Scientist: The surface this antibody Fv covers on ribosome hibernation promoting factor, from Bacteroidota, is mostly helical and rich in charged residues, with some loop alongside.

The target sequence is: MKVHTEAVQFKADSKLIDYVEKKVGKMEQYFDHIIEAQVYLKLENSGQVRDKIAEVRLSVPGDTIIVKETSKTFEASIDSAVDTLKRQLIKYKEKNDKVTR

The starting binder is: VH: DVQLQESGPSLVKPSQTLSLTCSVTGDSVTNIAMSWIRKFPGNRLEYMGYVLRSGLTDYNPSLKSRISITRDTSKNQYYLDLNSVTTEDTATYYCANQQLVYWGQGTLVTVSA VL: DIVLTQSPATLSVTPGNSVSLSCRASQSVEEFLHWYQQKSHESPRLLIKYASTLESGIPSRFSGSGSGTDFTLSINSVETEDFGMYFCQQDYGDVITFGGGTKLEIK

The predicted pose of the binder on its target:
């Protein structure tokens, strides 16, 4: 699936973008009909140590699954987001299988 | 329906490169994330790596210096290359989709002098 | 890597009896544990996905249970076609791993 990554109001280096695309792209392991992914990387301007926000939006048939996580690094936020996403994808697939089948 | 079929040599000499093909029918390789798995004598299964629909690859760390997974969209095929093989690489090799739901028939590769 | 330990290594059963196969993970895999059957000269066949969900086309005598680190595959009233190898597989961790297998054979 195609992964679109946007760093909001900062410039992300290519290593971070590659990390995001690999981690989010791996979500097809759990559901092969994910349409696309939109990823927003944001800095929370609060002075807190955990200020790296990752929001991941997976487009799936008939729905959009959205997860938002905040950590000390974007990589850790993405790791937390994909952990949540894989559980939500399985719930979506189970619900969708009962309706369509 | 998607069908997968492995092909390649059944005998490879030590230190050579093992090269296998997975032929896909019923769908395009651009629509399928694909995996390679092998089964050793004694029934141990090892996940080797994958290629995503985007073309991104990742490999089992135990193999990462020796393995390459590629595809050819015009031939609708996936490929496995494993460099510098030893007798411990003797196994049955399978291609499968990334979800490991549908598998090829498997091909036995023996590495022997 | 997450190590999956299957027990017993071999299980002998008379057709018609019921059996349970064990899979234990070295760390929690939540429900991301799947069961495969492999008969001689065949490819692995997915039986149970996500610990307890029966794959389409699989007979209802197969069932799965467990979460976290301890998982069980149950076969109610074993049929002669059920003999073969059974593997658990996890996809929770960064590296997919398989258990060492349980051979189900006729007693």
């Amino acid at each position: 699936m195609k992964v679109h990554t946007e760093a909001v109001q900062f410039k992300a280096d290519s290593k971070l973008i590659d990390y995001v695309e690999k981690k989010v792209g791996k979500m097809e392991q759990y559901f092969d009909h994910i349409i696309e992914a939109q990823v927003y990387l944001k800095l929370e301007n609060s002075g807190q140590v955990r200020d790296k926000i990752a929001e991941v939006r997976l487009s799936v048939p008939g729905d959009t699954i959205i997860v938002k996580e905040t950590s000390k690094t974007f990589e850790a936020s993405i790791d937390s987001a994909v952990d949540t996403l894989k559980r939500q994808l399985i719930k979506y697939k189970e619900k969708n299988d009962k309706v369509t089948r | 329906d998607v069908q997968l079929q492995e092909s390649g040599p059944s005998l490879v000499k030590p230190s050579q490169t093992l090269s296998l093909t997975c032929s896909v029918t019923g769908d395009s390789v651009t629509n399928i994330a694909m995996s390679w798995i092998r089964k050793f004598p004694g029934n141990r299964l090892e996940y080797m790596g994958y290629v995503l629909r985007s073309g991104l690859t990742d490999y089992n760390p135990s193999l990462k210096s020796r393995i390459s997974i590629t595809r050819d969209t015009s031939k609708n095929q996936y490929y496995l290359d494993l460099n510098s093989v030893t007798t411990e690489d003797t196994a049955t090799y399978y291609c499968a989709n990334q979800q490991l739901v549908y598998w090829g028939q498997g091909t036995l590769v023996t590495v022997s002098a | 890597d997450i190590v999956l330990t299957q027990s017993p290594a071999t299980l002998s059963v008379t057709p018609g009896n019921s059996v349970s196969l064990s899979c234990r993970a070295s760390q929690s895999v939540e429900e991301f544990l799947h069961w495969y059957q492999q008969k001689s000269h065949e490819s692995p066949r997915l039986l149970i996905k996500y610990a307890s969900t029966l794959e389409s086309g699989i007979p209802s005598r197969f069932s799965g249970s467990g979460s976290g680190t301890d998982f069980t595959l149950s076969i109610n009233s074993v049929e002669t076609e059920d003999f073969g190898m059974y593997f658990c597989q996890q996809d929770y961790g960064d590296v997919i791993t398989f258990g060492g297998g349980t051979k189900l054979e006729i007693k």

How do the two meet?

Colleague: The structures and outcomes here are all computed, so however plausible they seem, none is a measurement. Numbering runs sequentially along each chain, with no antibody scheme. The heavy chain covers target Lys22, Gly25, Glu28 and Gln29 and reaches the loop at Asp32 and Ile34. The light chain meets target Lys23, Lys26, Gln29 and Tyr30, plus Lys86, Arg87 and Ile90.

Scientist: What does heavy Arg53Pro do to the interaction?

Colleague: It is predicted to loosen it greatly. This CDR-H2 arginine makes a salt bridge and a backbone hydrogen bond with target Glu28, and bonds to the backbone of target Asp32 and Ile34. With proline, no reliable pose emerges, probably because the ring cannot replace that network.

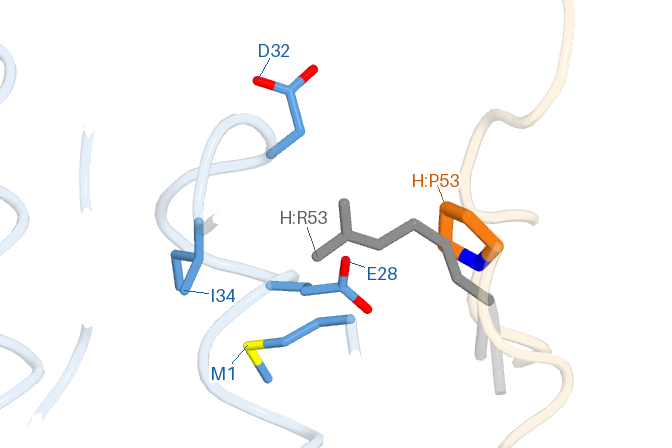
Heavy Arg53Pro beside target Met1, Glu28, Asp32 and Ile34, with the old side chain gray, the new one orange and target residues blue. Dashes in these pictures mark polar contacts in a single prediction; the text follows the consensus of the predictions, so the two can differ.

Scientist: After heavy Leu52Pro, how well does the antibody bind?

Colleague: Much less well, the prediction says. The leucine rests against target Gly25 and Glu28, while the proline design cannot be placed with confidence. Proline may both shrink that contact and distort CDR-H2.

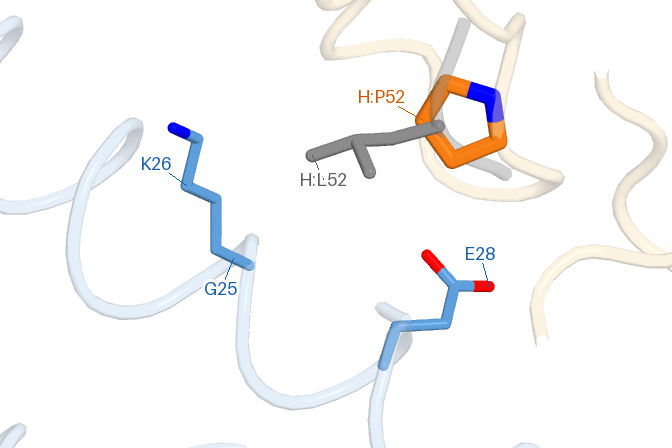
Heavy Leu52Pro beside target Gly25, Lys26 and Glu28.

Scientist: Do heavy Thr57Leu, heavy Gln99Arg and light Tyr50Trp together hurt or help?

Colleague: They hurt predicted binding badly. Originally, heavy Thr57 grazes target Lys22, heavy Gln99 bonds to the backbone of target Glu28, and light Tyr50 lies against target Ile90. Each replacement is bulkier, so crowding is possible, but the pose is uncertain and no single substitution can be blamed.

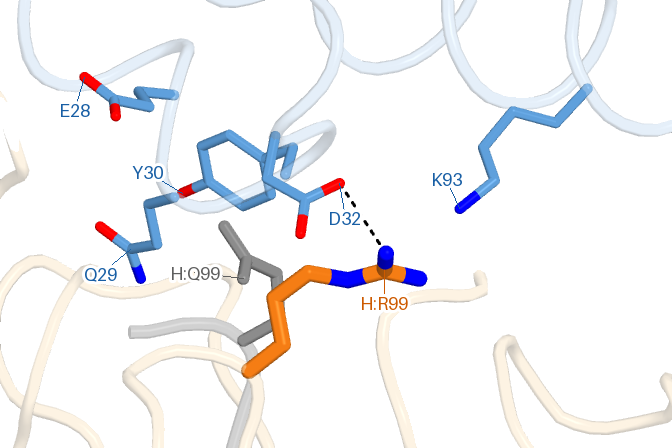
Heavy Gln99Arg beside target Glu28, Gln29, Tyr30, Asp32 and Lys93.

Scientist: Is combining heavy Leu56Asp, heavy Thr57Ser and light Tyr92Phe likely to strengthen binding?

Colleague: No, it is expected to weaken it sharply. Heavy Leu56 skims target Glu21 and Lys22, heavy Thr57 skims that lysine too, and light Tyr92 holds target Lys86 through packing and a backbone hydrogen bond. The new design has no dependable pose. Aspartate might be repelled by target Glu21, though this design cannot separate the substitutions.

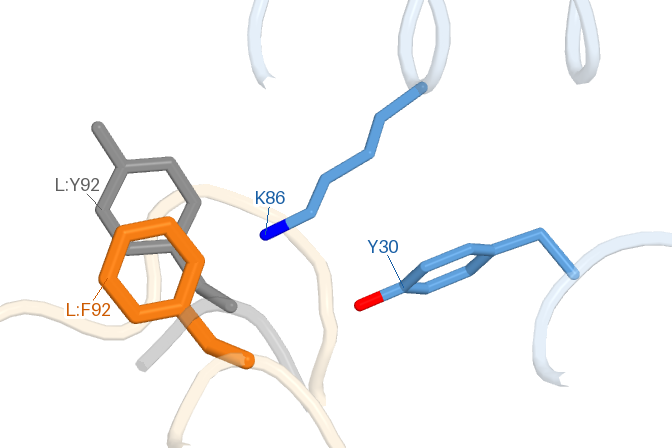
Light Tyr92Phe beside target Tyr30 and Lys86.

Scientist: True or false: relative to the best design so far, heavy Tyr50Ile would favor binding.

Colleague: False; it is predicted to disfavor binding strongly. The tyrosine only brushes target Lys22 and Lys26, yet isoleucine leaves the docking unresolved. Such faint contacts don't explain the loss.

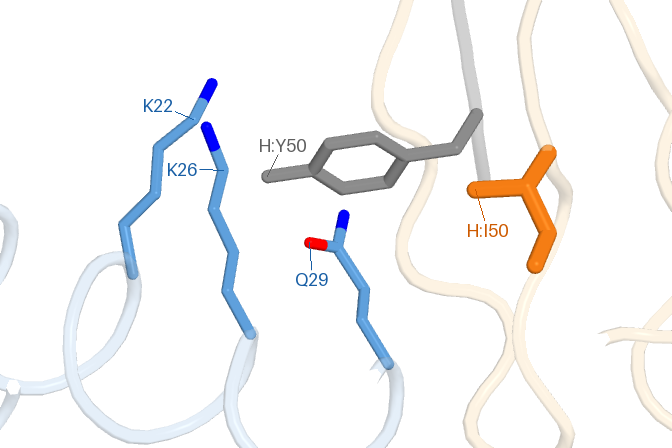
Heavy Tyr50Ile beside target Lys22, Lys26 and Gln29.

Scientist: What do heavy Ala33Leu, heavy Arg53Tyr and light Tyr92Trp do together?

Colleague: They greatly loosen the modelled interaction, and no trustworthy pose remains. The design enlarges heavy Ala33 near target Glu28 and light Tyr92 against target Lys86, and removes the arginine's salt bridge. Losing the arginine is a plausible cause, given the proline result, but the other changes may contribute.

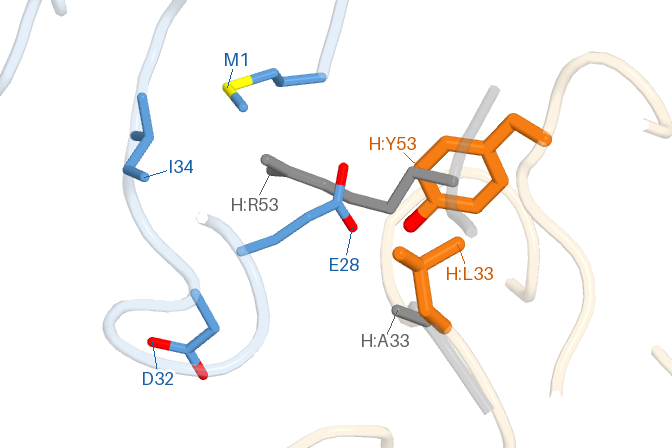
Heavy Arg53Tyr and Ala33Leu, laid onto the earlier design's pose, beside target Met1, Glu28, Asp32 and Ile34.

Scientist: How well does it bind after heavy Ser54Asp?

Colleague: It is predicted to bind far less well. The serine hardly reaches target Met1, and the aspartate design has no settled pose, so the contacts offer little explanation. A negative charge might disturb neighboring heavy Arg53.

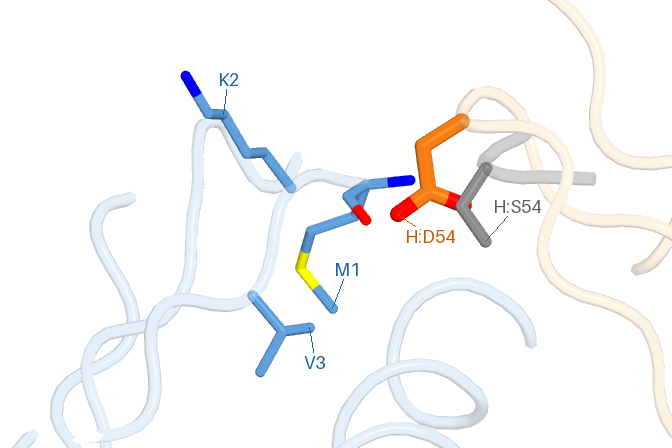
Heavy Ser54Asp beside target Met1, Lys2 and Val3.

Scientist: Does heavy Leu56Phe hurt or help?

Colleague: It helps predicted binding, and replaces the start as the best design so far. Leucine merely grazes target Glu21 and Lys22, whereas phenylalanine packs against Lys22, its ring probably suiting the lysine's hydrocarbon stem. Elsewhere, heavy Ala33 settles against target Glu28, and light Asp91 loses its backbone bond to target Gln29.

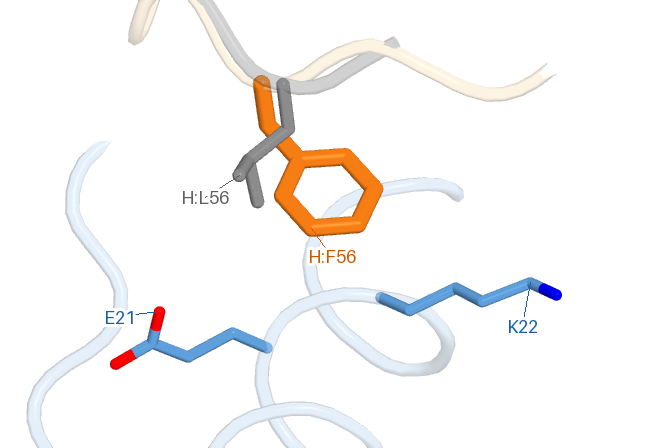
Heavy Leu56Phe beside target Glu21 and Lys22.

Scientist: Is light Asp91Asn likely to strengthen binding?

Colleague: No, it is predicted to be about neutral, and isn't kept. This CDR-L3 position retains its backbone bond to target Tyr30 and gains packing there and on target Gln29. That may be offset by heavy Ala33 easing off target Glu28, and light Phe32 off target Arg87.

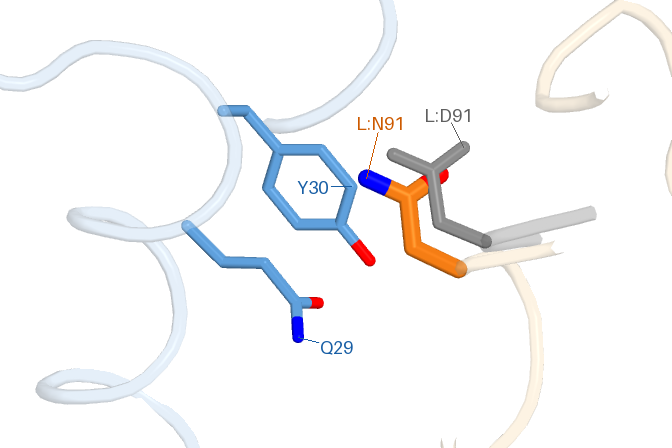
Light Asp91Asn beside target Gln29 and Tyr30.

Scientist: True or false: light Phe32Met would favor binding.

Colleague: False; computed binding weakens, so phenylalanine stays. Its ring, in CDR-L1, spans target Tyr30, Lys86, Arg87 and Ile90, while methionine keeps only Lys86 and Ile90. A broad aromatic face seems better at bridging these helices than a slender, flexible chain.

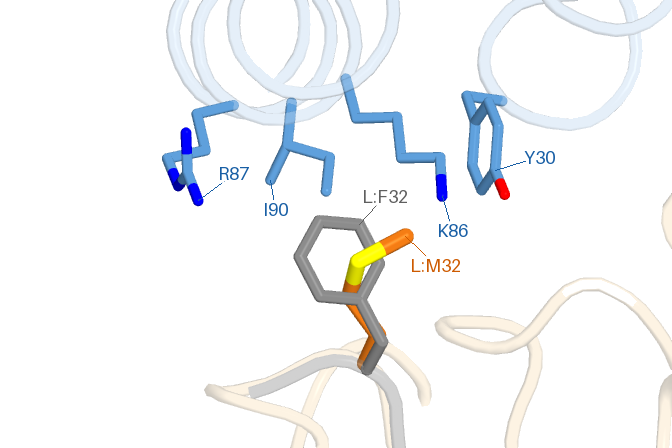
Light Phe32Met beside target Tyr30, Lys86, Arg87 and Ile90.

Scientist: What does light Glu30Asn do to the interaction?

Colleague: It loosens it in the prediction, and is dropped. Glutamate forms a salt bridge with target Arg87, which the shorter, neutral asparagine scarcely reaches. New hydrogen bonds from heavy Gln98 and light Asp91 to target Gln29, and from light Tyr92 to target Asp83, apparently don't compensate.

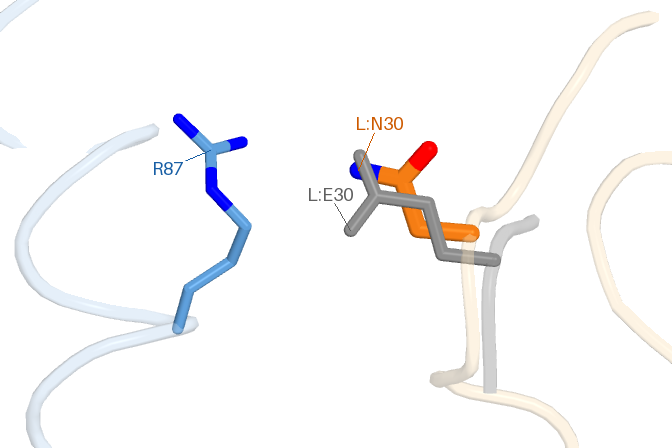
Light Glu30Asn beside target Arg87.

Scientist: After light Tyr92Phe alone, how well does it bind?

Colleague: About as well as before, by prediction, and tyrosine stays. Packing against target Lys86 goes, but the backbone hydrogen bond survives. The hydroxyl seems dispensable, which suggests that the heavy substitutions at 56 and 57 drive the loss in the earlier combination.

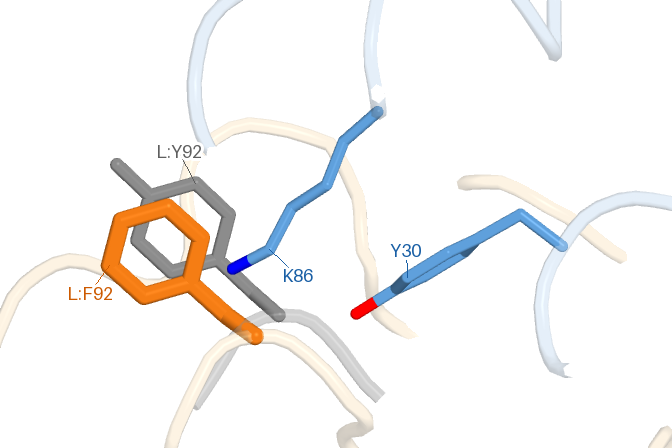
Light Tyr92Phe beside target Tyr30 and Lys86.

Scientist: Does heavy Gln98Gly hurt or help?

Colleague: It hurts modelled binding severely. This CDR-H3 glutamine leans on target Gln29, and with glycine no convincing pose appears. Removing the side chain probably leaves a gap and makes the loop floppier.

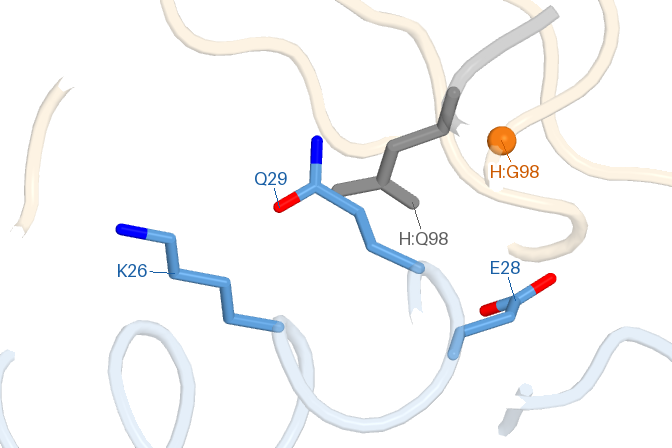
Heavy Gln98Gly beside target Lys26, Glu28 and Gln29.

Scientist: Is heavy Gln98Met likely to strengthen binding?

Colleague: Yes, the predicted gain is large, and it joins heavy Phe56 in the best design so far. Methionine keeps the contact with target Gln29 and extends onto target Glu28, suggesting that a nonpolar chain suits their carbon-rich portions. Light Asp91 regains its backbone bond to target Gln29 and light Ile96 packs there, while heavy Ala33 loses its packing on target Glu28.

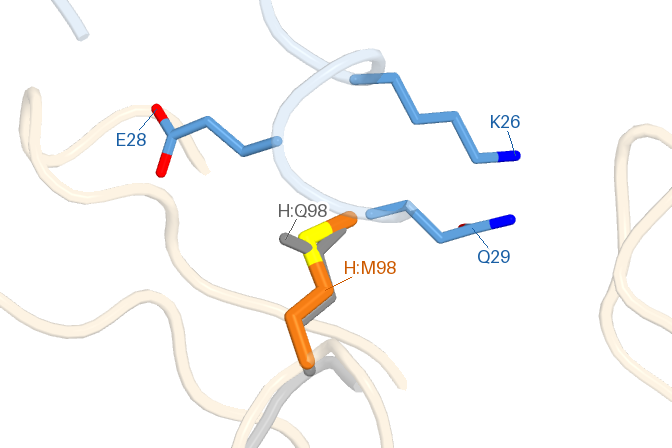
Heavy Gln98Met beside target Lys26, Glu28 and Gln29.

Scientist: True or false: heavy Met98Leu with light Asp91Asn and light Ile96Thr would favor binding.

Colleague: True, as predicted, and all are carried forward. Leucine covers target Glu28 and Gln29 as methionine does. Light Asn91 keeps the backbone bond to target Tyr30 and packs against it, but loses the bond to target Gln29. Light Thr96 only brushes target Lys26 and Gln29, giving up isoleucine's packing. Heavy Leu52 gains packing on target Lys26 and heavy Asp58 on target Lys22, while heavy Gln99 shifts its packing from target Asp32 to Gln29. The gain may reflect this general resettling, so no one substitution earns the credit.

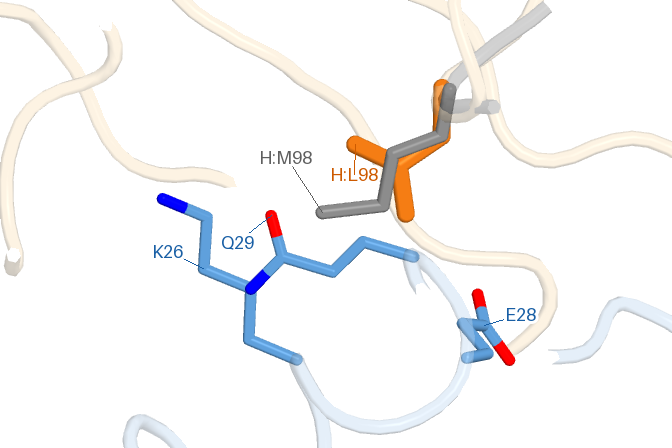
Heavy Met98Leu beside target Lys26, Glu28 and Gln29.

Scientist: Which design is best overall?

Colleague: The one carrying heavy Leu56Phe and Gln98Leu with light Asp91Asn and Ile96Thr. It is predicted to bind far better than the start, with a confidently modelled interface.

Its sequence is: VH: DVQLQESGPSLVKPSQTLSLTCSVTGDSVTNIAMSWIRKFPGNRLEYMGYVLRSGFTDYNPSLKSRISITRDTSKNQYYLDLNSVTTEDTATYYCANLQLVYWGQGTLVTVSA VL: DIVLTQSPATLSVTPGNSVSLSCRASQSVEEFLHWYQQKSHESPRLLIKYASTLESGIPSRFSGSGSGTDFTLSINSVETEDFGMYFCQQNYGDVTTFGGGTKLEIK

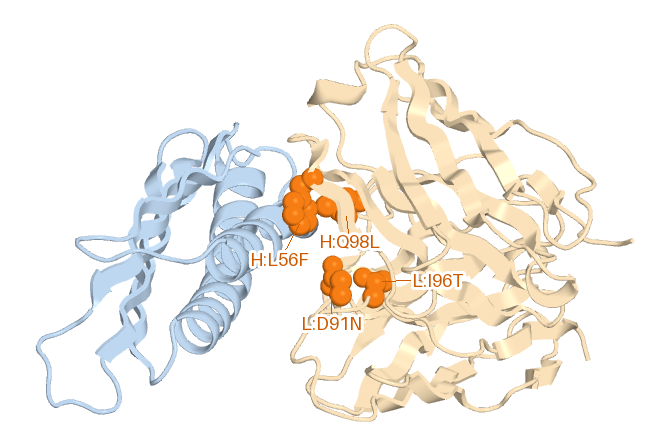
The whole final complex, with the target pale blue, the binder pale orange and side chains that differ from the start as orange spheres.

Scientist: So what does this target want from a binder?

Colleague: The predictions favor nonpolar packing against its long polar side chains, framed by matched charges. That means an aromatic ring at heavy 56 over target Glu21 and Lys22, and methionine or leucine at heavy 98 over target Glu28 and Gln29. Light Phe32 is favored across target Tyr30, Lys86 and Ile90.

For charge pairing, they favor heavy Arg53 at target Glu28 and light Glu30 at target Arg87. Heavy Asp58 and light Asp94 also pair with target Lys22 and Lys23 respectively, though neither is varied. Light 91 accepts aspartate or asparagine, and light 92 tyrosine or phenylalanine.

The predictions argue against proline at heavy 52 or 53, isoleucine at heavy 50, aspartate at heavy 54 and glycine at heavy 98, and against giving up the ring at light 32 or the acid at light 30.